# Editing a minibinder against a DUF7793 protein

The starting design is a 68-residue minibinder that lays its first helix across loops and helices of a DUF7793 domain-containing protein from Bacteroidota.

Target sequence: MKNTTLHKEVEIIATEVCEAFTIRLRSDGIVHSHTSGEIEFNIESLKKFTIAMGKMVNYQSVPLLLTLDDFAIPPVDARAFWATKDACPYACAEAYLAKTIGHRIIGNVYLKFNKPGRPTRIFTDKEEAIKWLSTFL

Starting binder: QLSRAELRRRIRYYSALIEDLEALAEDVAEEAAKSKSGKARAALAMLRKKIAEFKQKKEELEKELAEQ

The predicted pose of the binder on its target:
Amino acid sequence: MKNTTLHKEVEIIATEVCEAFTIRLRSDGIVHSHTSGEIEFNIESLKKFTIAMGKMVNYQSVPLLLTLDDFAIPPVDARAFWATKDACPYACAEAYLAKTIGHRIIGNVYLKFNKPGRPTRIFTDKEEAIKWLSTFL
Amino acid sequence: QLSRAELRRRIRYYSALIEDLEALAEDVAEEAAKSKSGKARAALAMLRKKIAEFKQKKEELEKELAEQ
């Protein structure tokens, strides 16, 4: 009998710390980046993130899960830059995990005003975010 | 008790949220005036209420920072 219900826990294959960003490649092929609230970042920081992510995924395009510390907030110009497709060619879709009302506001403003050039959605539940991101694998 | 660094971080956070909400409220106010939509006016009222709440939170943090 073929076992089609093999349940496998997700493992972290690699971790890279890049300024404010802790970038983790998951065994399911999704990249998870966590943003520190204690380290400020700018457009140059995001360019370094993209270089690090590209190396981590062997220059493939993969889904990206984004989480932030409480009280972390991306600067306006960094958000505008990130919305462009060229900011990160290695992110084919992104899910923003917004657990606080403030992060939900930031995410919704981002969607409305910056109009990201890649599929982007806001979630409050990590499992739902992962489920959606998995459709891009 | 929050440290001075944490107070400053939170003040910066609420300042940015207020800016975001004010930008959104300006956009909604323009739409409400143009369309005369009751839905747009209700959304604007909710946004203004949230802005006031965040301004109050920011003010409380600023008072605490000043007392340290």
């Amino acid at each position: 009998m073929k076992n089609t219900t093999l349940h496998k826990e997700v493992e972290i294959i690699a971790t890279e710390v890049c300024e404010a960003f802790t970038i983790r490649l998951r065994s399911d092929g999704i990249v998870h980046s966590h943003t520190s609230g204690e380290i400020e970042f700018n457009i140059e920081s995001l360019k370094k993130f993209t270089i690090a992510m590209g190396k981590m995924v062997n220059y493939q395009s993969v889904p990206l899960l984004l989480t932030l510390d409480d009280f972390a907030i991306p600067p306006v110009d960094a958000r505008a830059f990130w919305a462009t497709k060229d900011a990160c060619p290695y992110a084919c879709a992104e899910a923003y995990l917004a657990k606080t009302i403030g992060h939900r506001i930031i995410g919704n403003v981002y969607l409305k005003f910056n109009k990201p050039g890649r599929p982007t959605r806001i979630f409050t539940d990590k499992e739902e975010a992962i489920k959606w991101l998995s459709t891009f694998l | 008790q929050l440290s001075r660094a944490e107070l400053r971080r939170r003040i910066r956070y609420y300042s940015a949220l207020i800016e975001d909400l004010e930008a959104l409220a300006e956009d909604v106010a323009e739409e409400a005036a143009k369309s005369k939509s009751g839905k747009a006016r209700a959304a604007l009222a909710m946004l203004r209420k949230k802005i006031a709440e965040f301004k109050q939170k920011k003010e409380e943090l600023e008072k605490e920072l000043a007392e340290q």

Along that helix, R10, Y13, Y14 and A16 meet the target loop carrying F71 and I73, while L17, L21 and L24 follow the target helix from G102 to F113. Binder R12, D20 and D27 form salt bridges with target E40, R79 and K112, respectively. From the binder's second helix, F54 reaches target I105.

All structures and binding outcomes here are computational estimates, not measurements. Each mutant is made from the current lead, the best design so far, initially the starting binder.

## R12E+D20E

True or false: compared with the current lead, R12E+D20E changes binding very little? False; predicted binding deteriorates sharply.

No reliable bound arrangement emerges. R12E puts a negative charge where arginine paired with target E40, so repulsion is plausible. D20E lengthens the partner of target R79 and may also contribute.

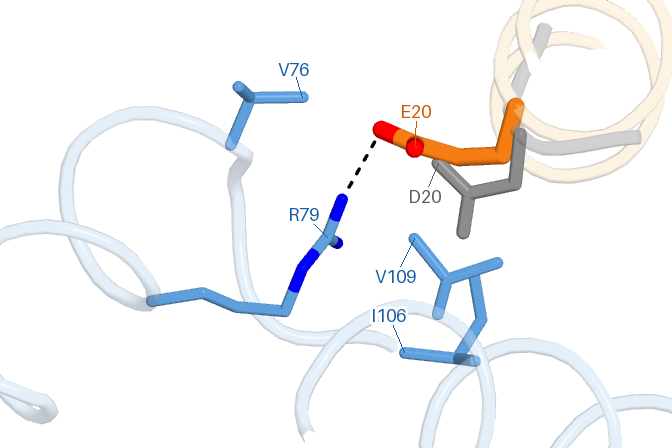
D20E beside target V76, R79, I106 and V109, with the old side chain gray, the new orange and target residues blue. The close-ups each come from a single predicted structure, whose polar contacts are dashed; the description keeps to bonds found in a majority of the models.

## Y13W+L17H

Would you expect Y13W+L17H to destabilise the complex? Yes, it is predicted to be much less stable.

The mutant cannot be placed with confidence. Tryptophan may crowd target F71 and I73, where Y13 rests, while histidine brings polarity to L17's hydrophobic seat on target G102, I105 and I106.

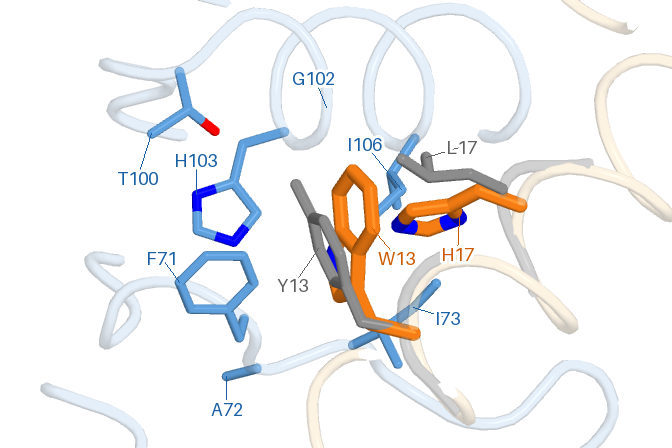
Y13W+L17H laid onto the earlier pose, near target F71, I73, G102 and I106.

## A16E+D20N

In terms of binding, is A16E+D20N an improvement or a regression? A large predicted regression.

Binder A16 touches target I73, an unpromising neighbour for a charge, and asparagine cannot preserve D20's salt bridge to target R79. Either could matter, but the mutant's own contacts are uncertain.

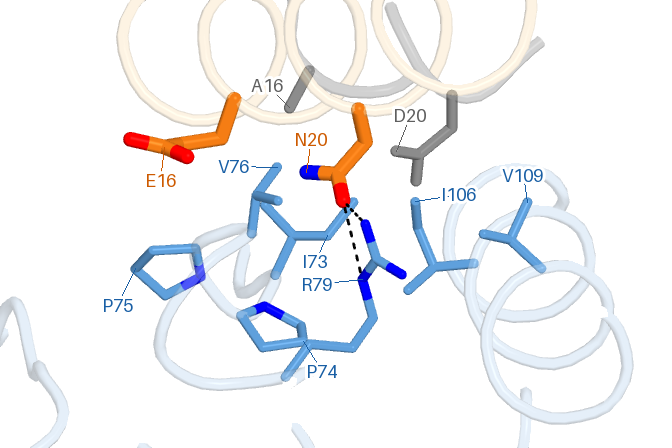
A16E+D20N near target I73, P75, R79 and V109.

## Y13H+K50I

True or false: Y13H+K50I makes little difference to binding? False; modelled binding falls steeply.

No dependable pose results. Histidine is smaller and more polar than tyrosine and may cover target F71 and I73 poorly. K50, on the binder's second helix, only grazes target I105 beforehand, leaving its role unclear.

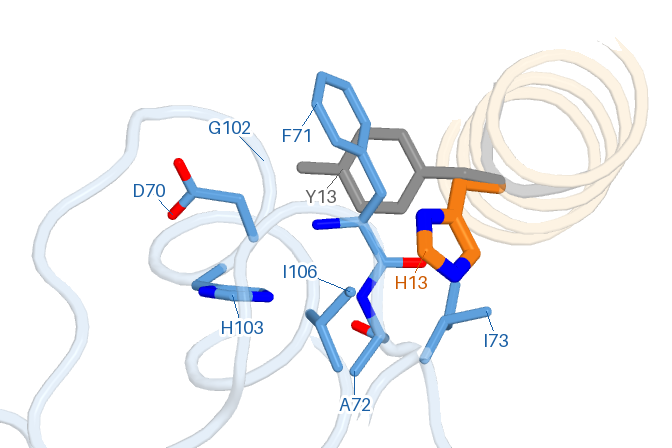
Y13H laid onto the earlier pose, beside target F71, A72 and I73.

## R9Y+Y14M+L21I

Would you expect R9Y+Y14M+L21I to weaken the complex? Yes, its computed stability drops greatly.

In the current lead, R9 meets target G37, Y14 meets target F71 and L21 meets target I105. Losing the ring beside F71 could hurt, but with the mutant's placement unresolved, no edit can be singled out.

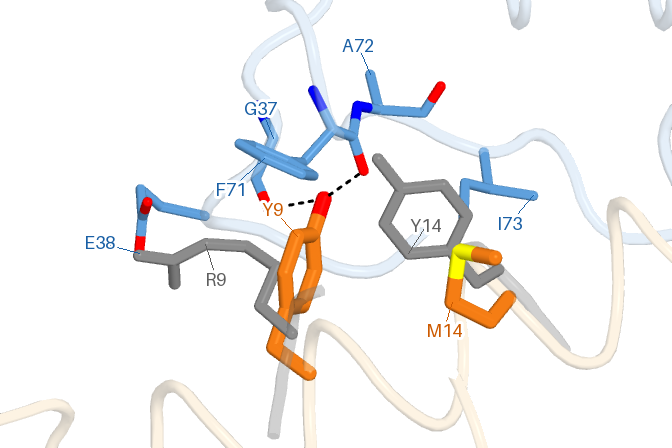
R9Y and Y14M near target G37, E38 and F71.

## L24A

Is L24A an improvement or a regression over the current lead? A regression in predicted binding.

Leucine lies against target K112 and F113, whereas alanine makes no lasting contact. This lone edit suggests that binder position 24 needs enough reach to cover that end of the target helix.

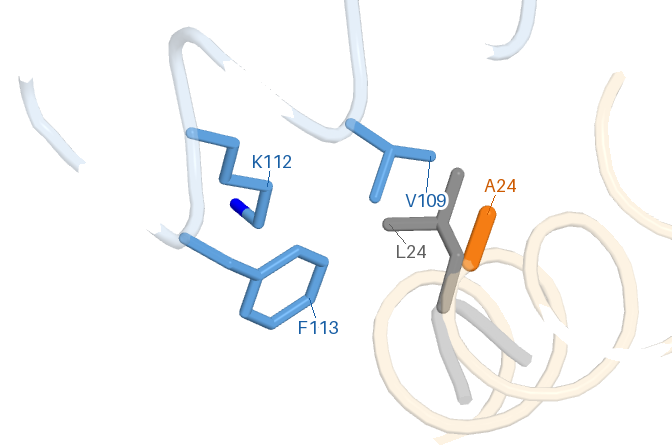
L24A facing target V109, K112 and F113.

## L17I+L24Y

True or false: L17I+L24Y leaves binding much the same? False; binding is predicted to deteriorate.

Binder I17 keeps target G102 and I106 but loses I105, perhaps because isoleucine branches closer to the backbone. Binder Y24 still touches target K112 and F113, although its ring may fit them less well.

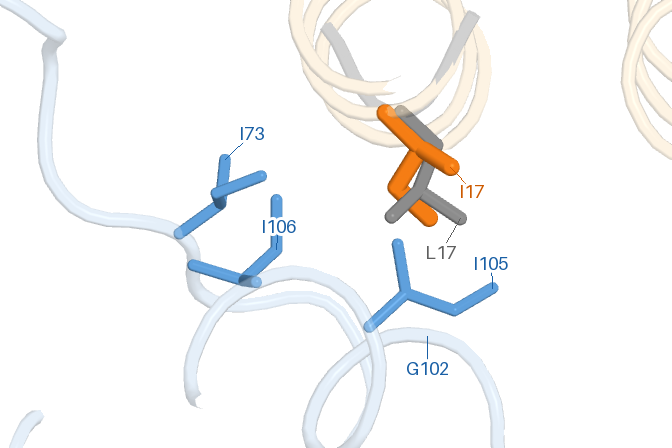
L17I among target I73, G102, I105 and I106.

## Y13W+D27A

Would you expect Y13W+D27A to destabilise the complex? Yes, severely, according to the prediction.

Alanine cannot keep D27's salt bridge to target K112, and the mutant finds no convincing placement. Tryptophan again accompanies a large loss, suggesting a poor fit at target F71 and I73, though it is never tested alone.

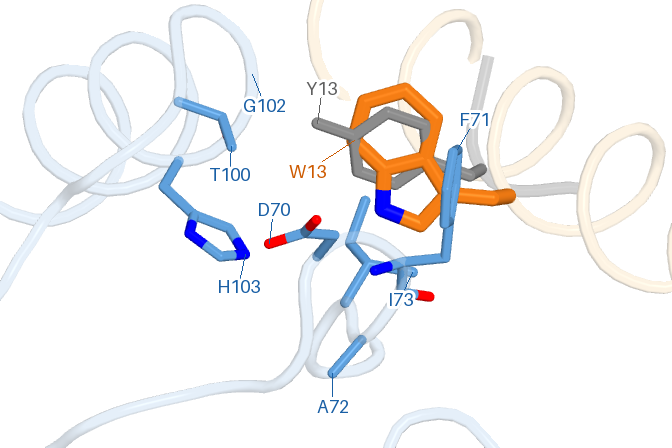
Y13W near target F71, I73, G102 and H103.

## Y14F+D20Y+D27E

For binding, is Y14F+D20Y+D27E a step forward or back? A long step back in the model.

D20Y replaces the charged partner of target R79 with a bulky ring, a plausible cause. The other edits remove a hydroxyl near target F71 and lengthen the acid facing target K112. The new contacts cannot be assigned reliably.

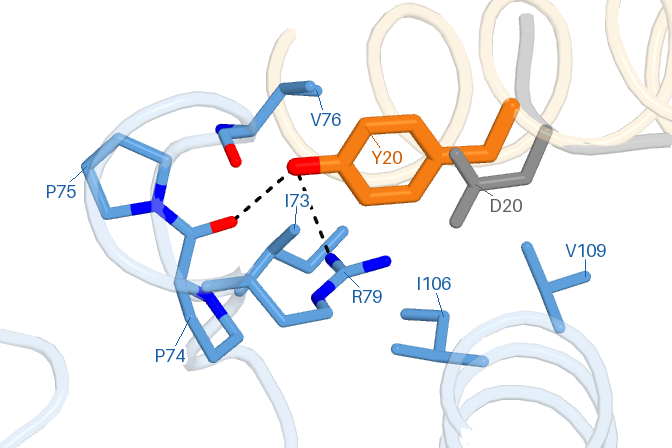
D20Y near target V76, R79, I106 and V109.

## D20G+L24M

True or false: D20G+L24M changes binding very little? False; predicted binding improves.

Glycine gives up the salt bridge to target R79 and only brushes V109 and F113. Methionine keeps target K112 and F113 and adds N108 and V109, while binder A23 now meets F113. Less bulk at 20 and a flexible chain at 24 may let the helices settle together. Both edits carry forward.

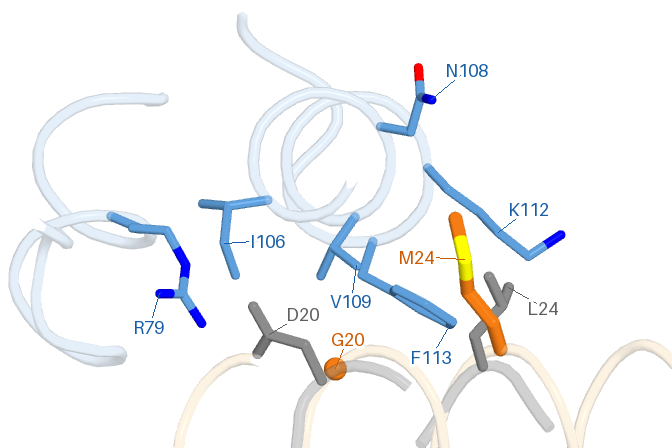
D20G+L24M with target R79, N108, V109, K112 and F113.

## E6N+R10D+M24Q

Would you expect E6N+R10D+M24Q to loosen the complex? Yes, modelled stability is far lower.

The binding geometry becomes uncertain. Glutamine puts a polar amide where methionine covers target V109 and F113, and aspartate probably lacks R10's reach to target F71. Binder E6 has little contact with F71 to lose.

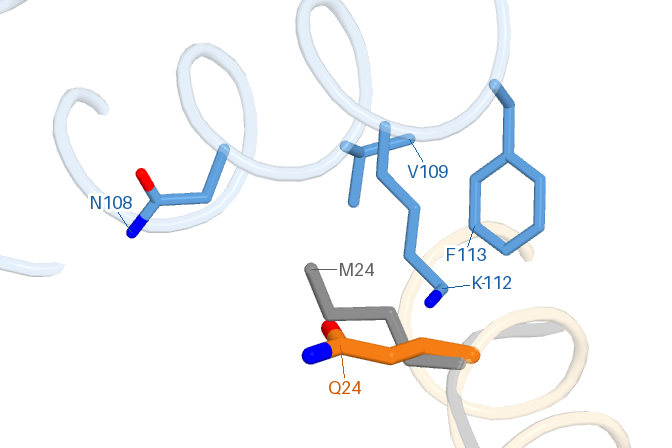
M24Q laid onto the earlier pose, beside target N108, V109, K112 and F113.

## Y13F+A16I+A32N

In terms of binding, is Y13F+A16I+A32N an improvement or a regression? A predicted improvement.

Binder F13 holds target F71 and I73 without a hydroxyl, and I16 extends from target I73 to P75, plausibly burying more hydrophobic surface. Binder position 32 has no stable contact before or after. Elsewhere, R12 gains packing against target E40, while L17 loses target I106. This mutant becomes the current lead.

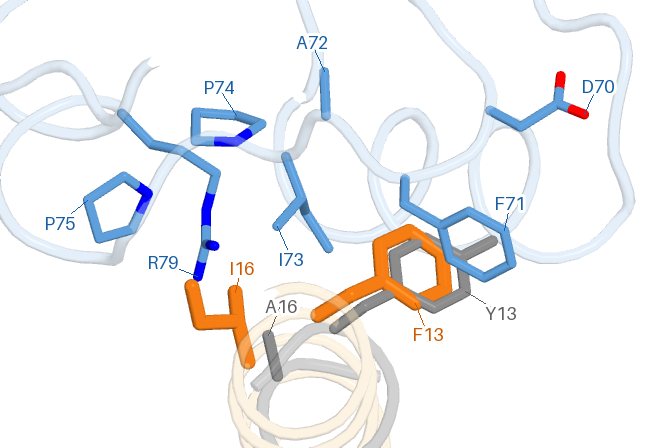
Y13F and A16I along target F71, I73 and P75.

## A23Q+V28T

True or false: A23Q+V28T hardly affects binding? False; computed binding strengthens.

Glutamine touches target F113, as alanine does, and neither valine nor threonine at binder position 28 engages the target steadily. The contacts do not explain the gain. Both edits are kept.

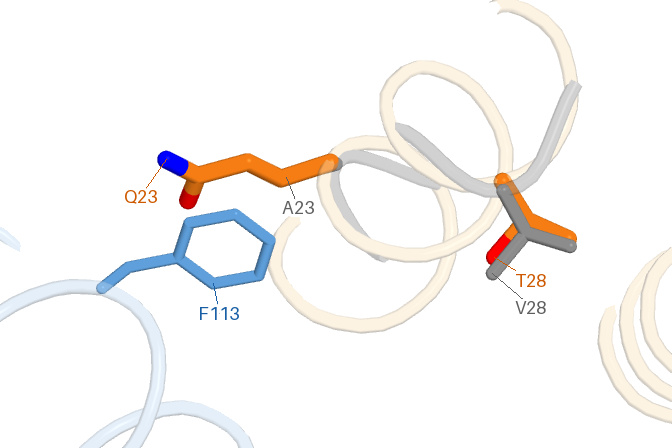
A23Q+V28T with target F113.

## L17V+D27G

Would you expect L17V+D27G to destabilise the complex? Yes, predicted stability declines.

Valine keeps target G102 and I105 and regains I106, and binder F13 picks up target G102. Glycine, however, loses D27's salt bridge to target K112 and its contact with F113. That loss, perhaps with a floppier helix, may outweigh the gains.

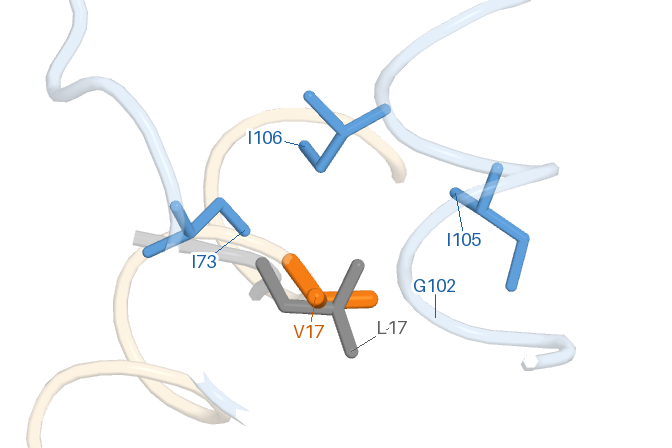
L17V beside target G102, I105 and I106.

## E6L+F13L+Y14F

Is E6L+F13L+Y14F an improvement or a regression over the current lead? A major regression in expected binding.

All three positions lie near target F71, though E6 only skims it. Removing the ring at binder position 13 may undermine packing on target F71 and I73, but there is no trustworthy pose to confirm this.

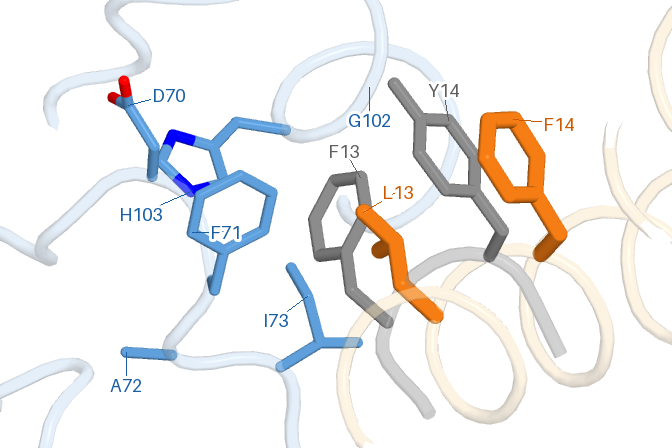
F13L and Y14F near target F71, A72 and I73.

## L21A

True or false: L21A leaves binding nearly unchanged? False; modelled binding improves.

Leucine presses on target I105, whereas alanine only grazes I105 and V109. Meanwhile, binder L17 recovers target I106. Trimming position 21 may therefore let a neighbouring side chain seat more fully. L21A joins the current lead.

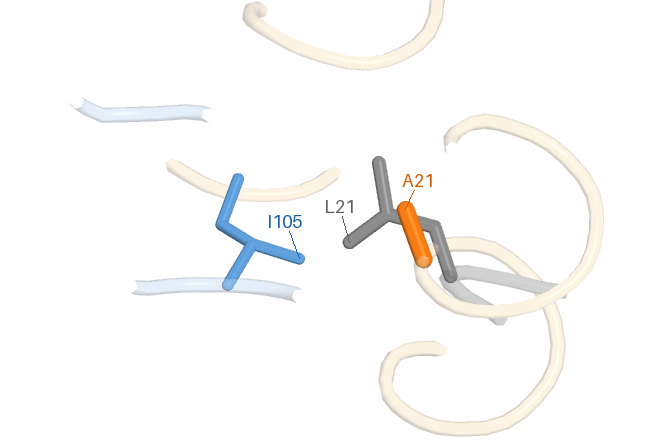
L21A opposite target I105.

## G20Q+F54I

Would you expect G20Q+F54I to weaken the complex? Yes, the predicted loss is large.

Glutamine hydrogen-bonds to target R79 and lies against R79, I106 and V109, where glycine makes scant contact. Yet binder I54 loses phenylalanine's hold on target I105, and binder I16 loses target P75. Glutamine may wedge the helix outward, or the missing ring may be responsible. Neither edit is kept.

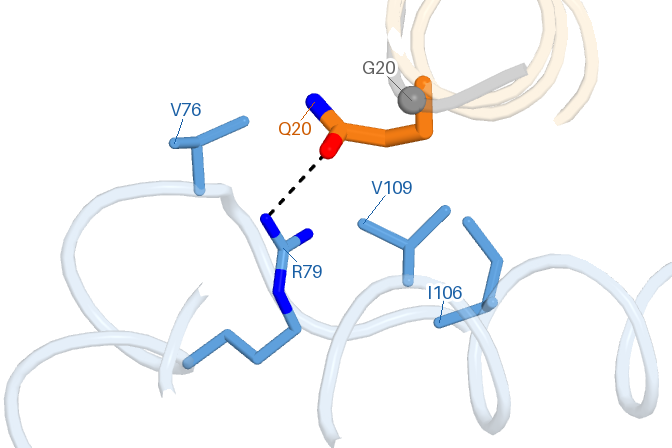
G20Q among target V76, R79, I106 and V109.

## Y13F+A16I+D20G+L21A+A23Q+L24M+V28T+A32N

The best design overall combines these edits and is predicted to bind far better than the start, with a confidently modelled interface.

Final binder: QLSRAELRRRIRFYSILIEGAEQMAEDTAEENAKSKSGKARAALAMLRKKIAEFKQKKEELEKELAEQ

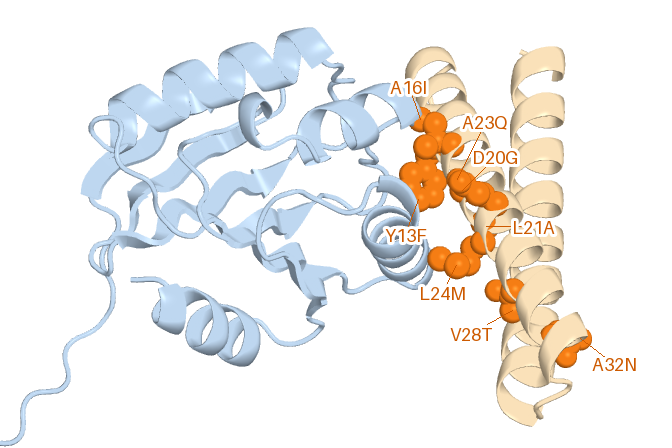
The final complex, with the target pale blue, the binder pale orange and changed side chains as orange spheres.

The predictions favor a hydrophobic stripe along the binder's first helix: phenylalanine at 13 and isoleucine at 16 on the target's F71–P75 loop, leucine at 17 on target G102, I105 and I106, and methionine at 24 on target N108, V109, K112 and F113. Between them, small residues are preferred at 21 and apparently at 20, though only 21 is tested alone.

Around this stripe, the favored design keeps salt bridges from R12 to target E40 and from D27 to target K112. Binder R10 and Y14 flank target F71, Q23 meets target F113, and the second helix's K50 and F54 cover target I101 and I105.

The predictions discourage alanine at binder position 24. More tentatively, since these edits come in combinations, they disfavor acids at 10, 12 and 16, tryptophan, histidine or leucine at 13, polar residues at 17 and 24, bulk at 20, and loss of D27 or F54.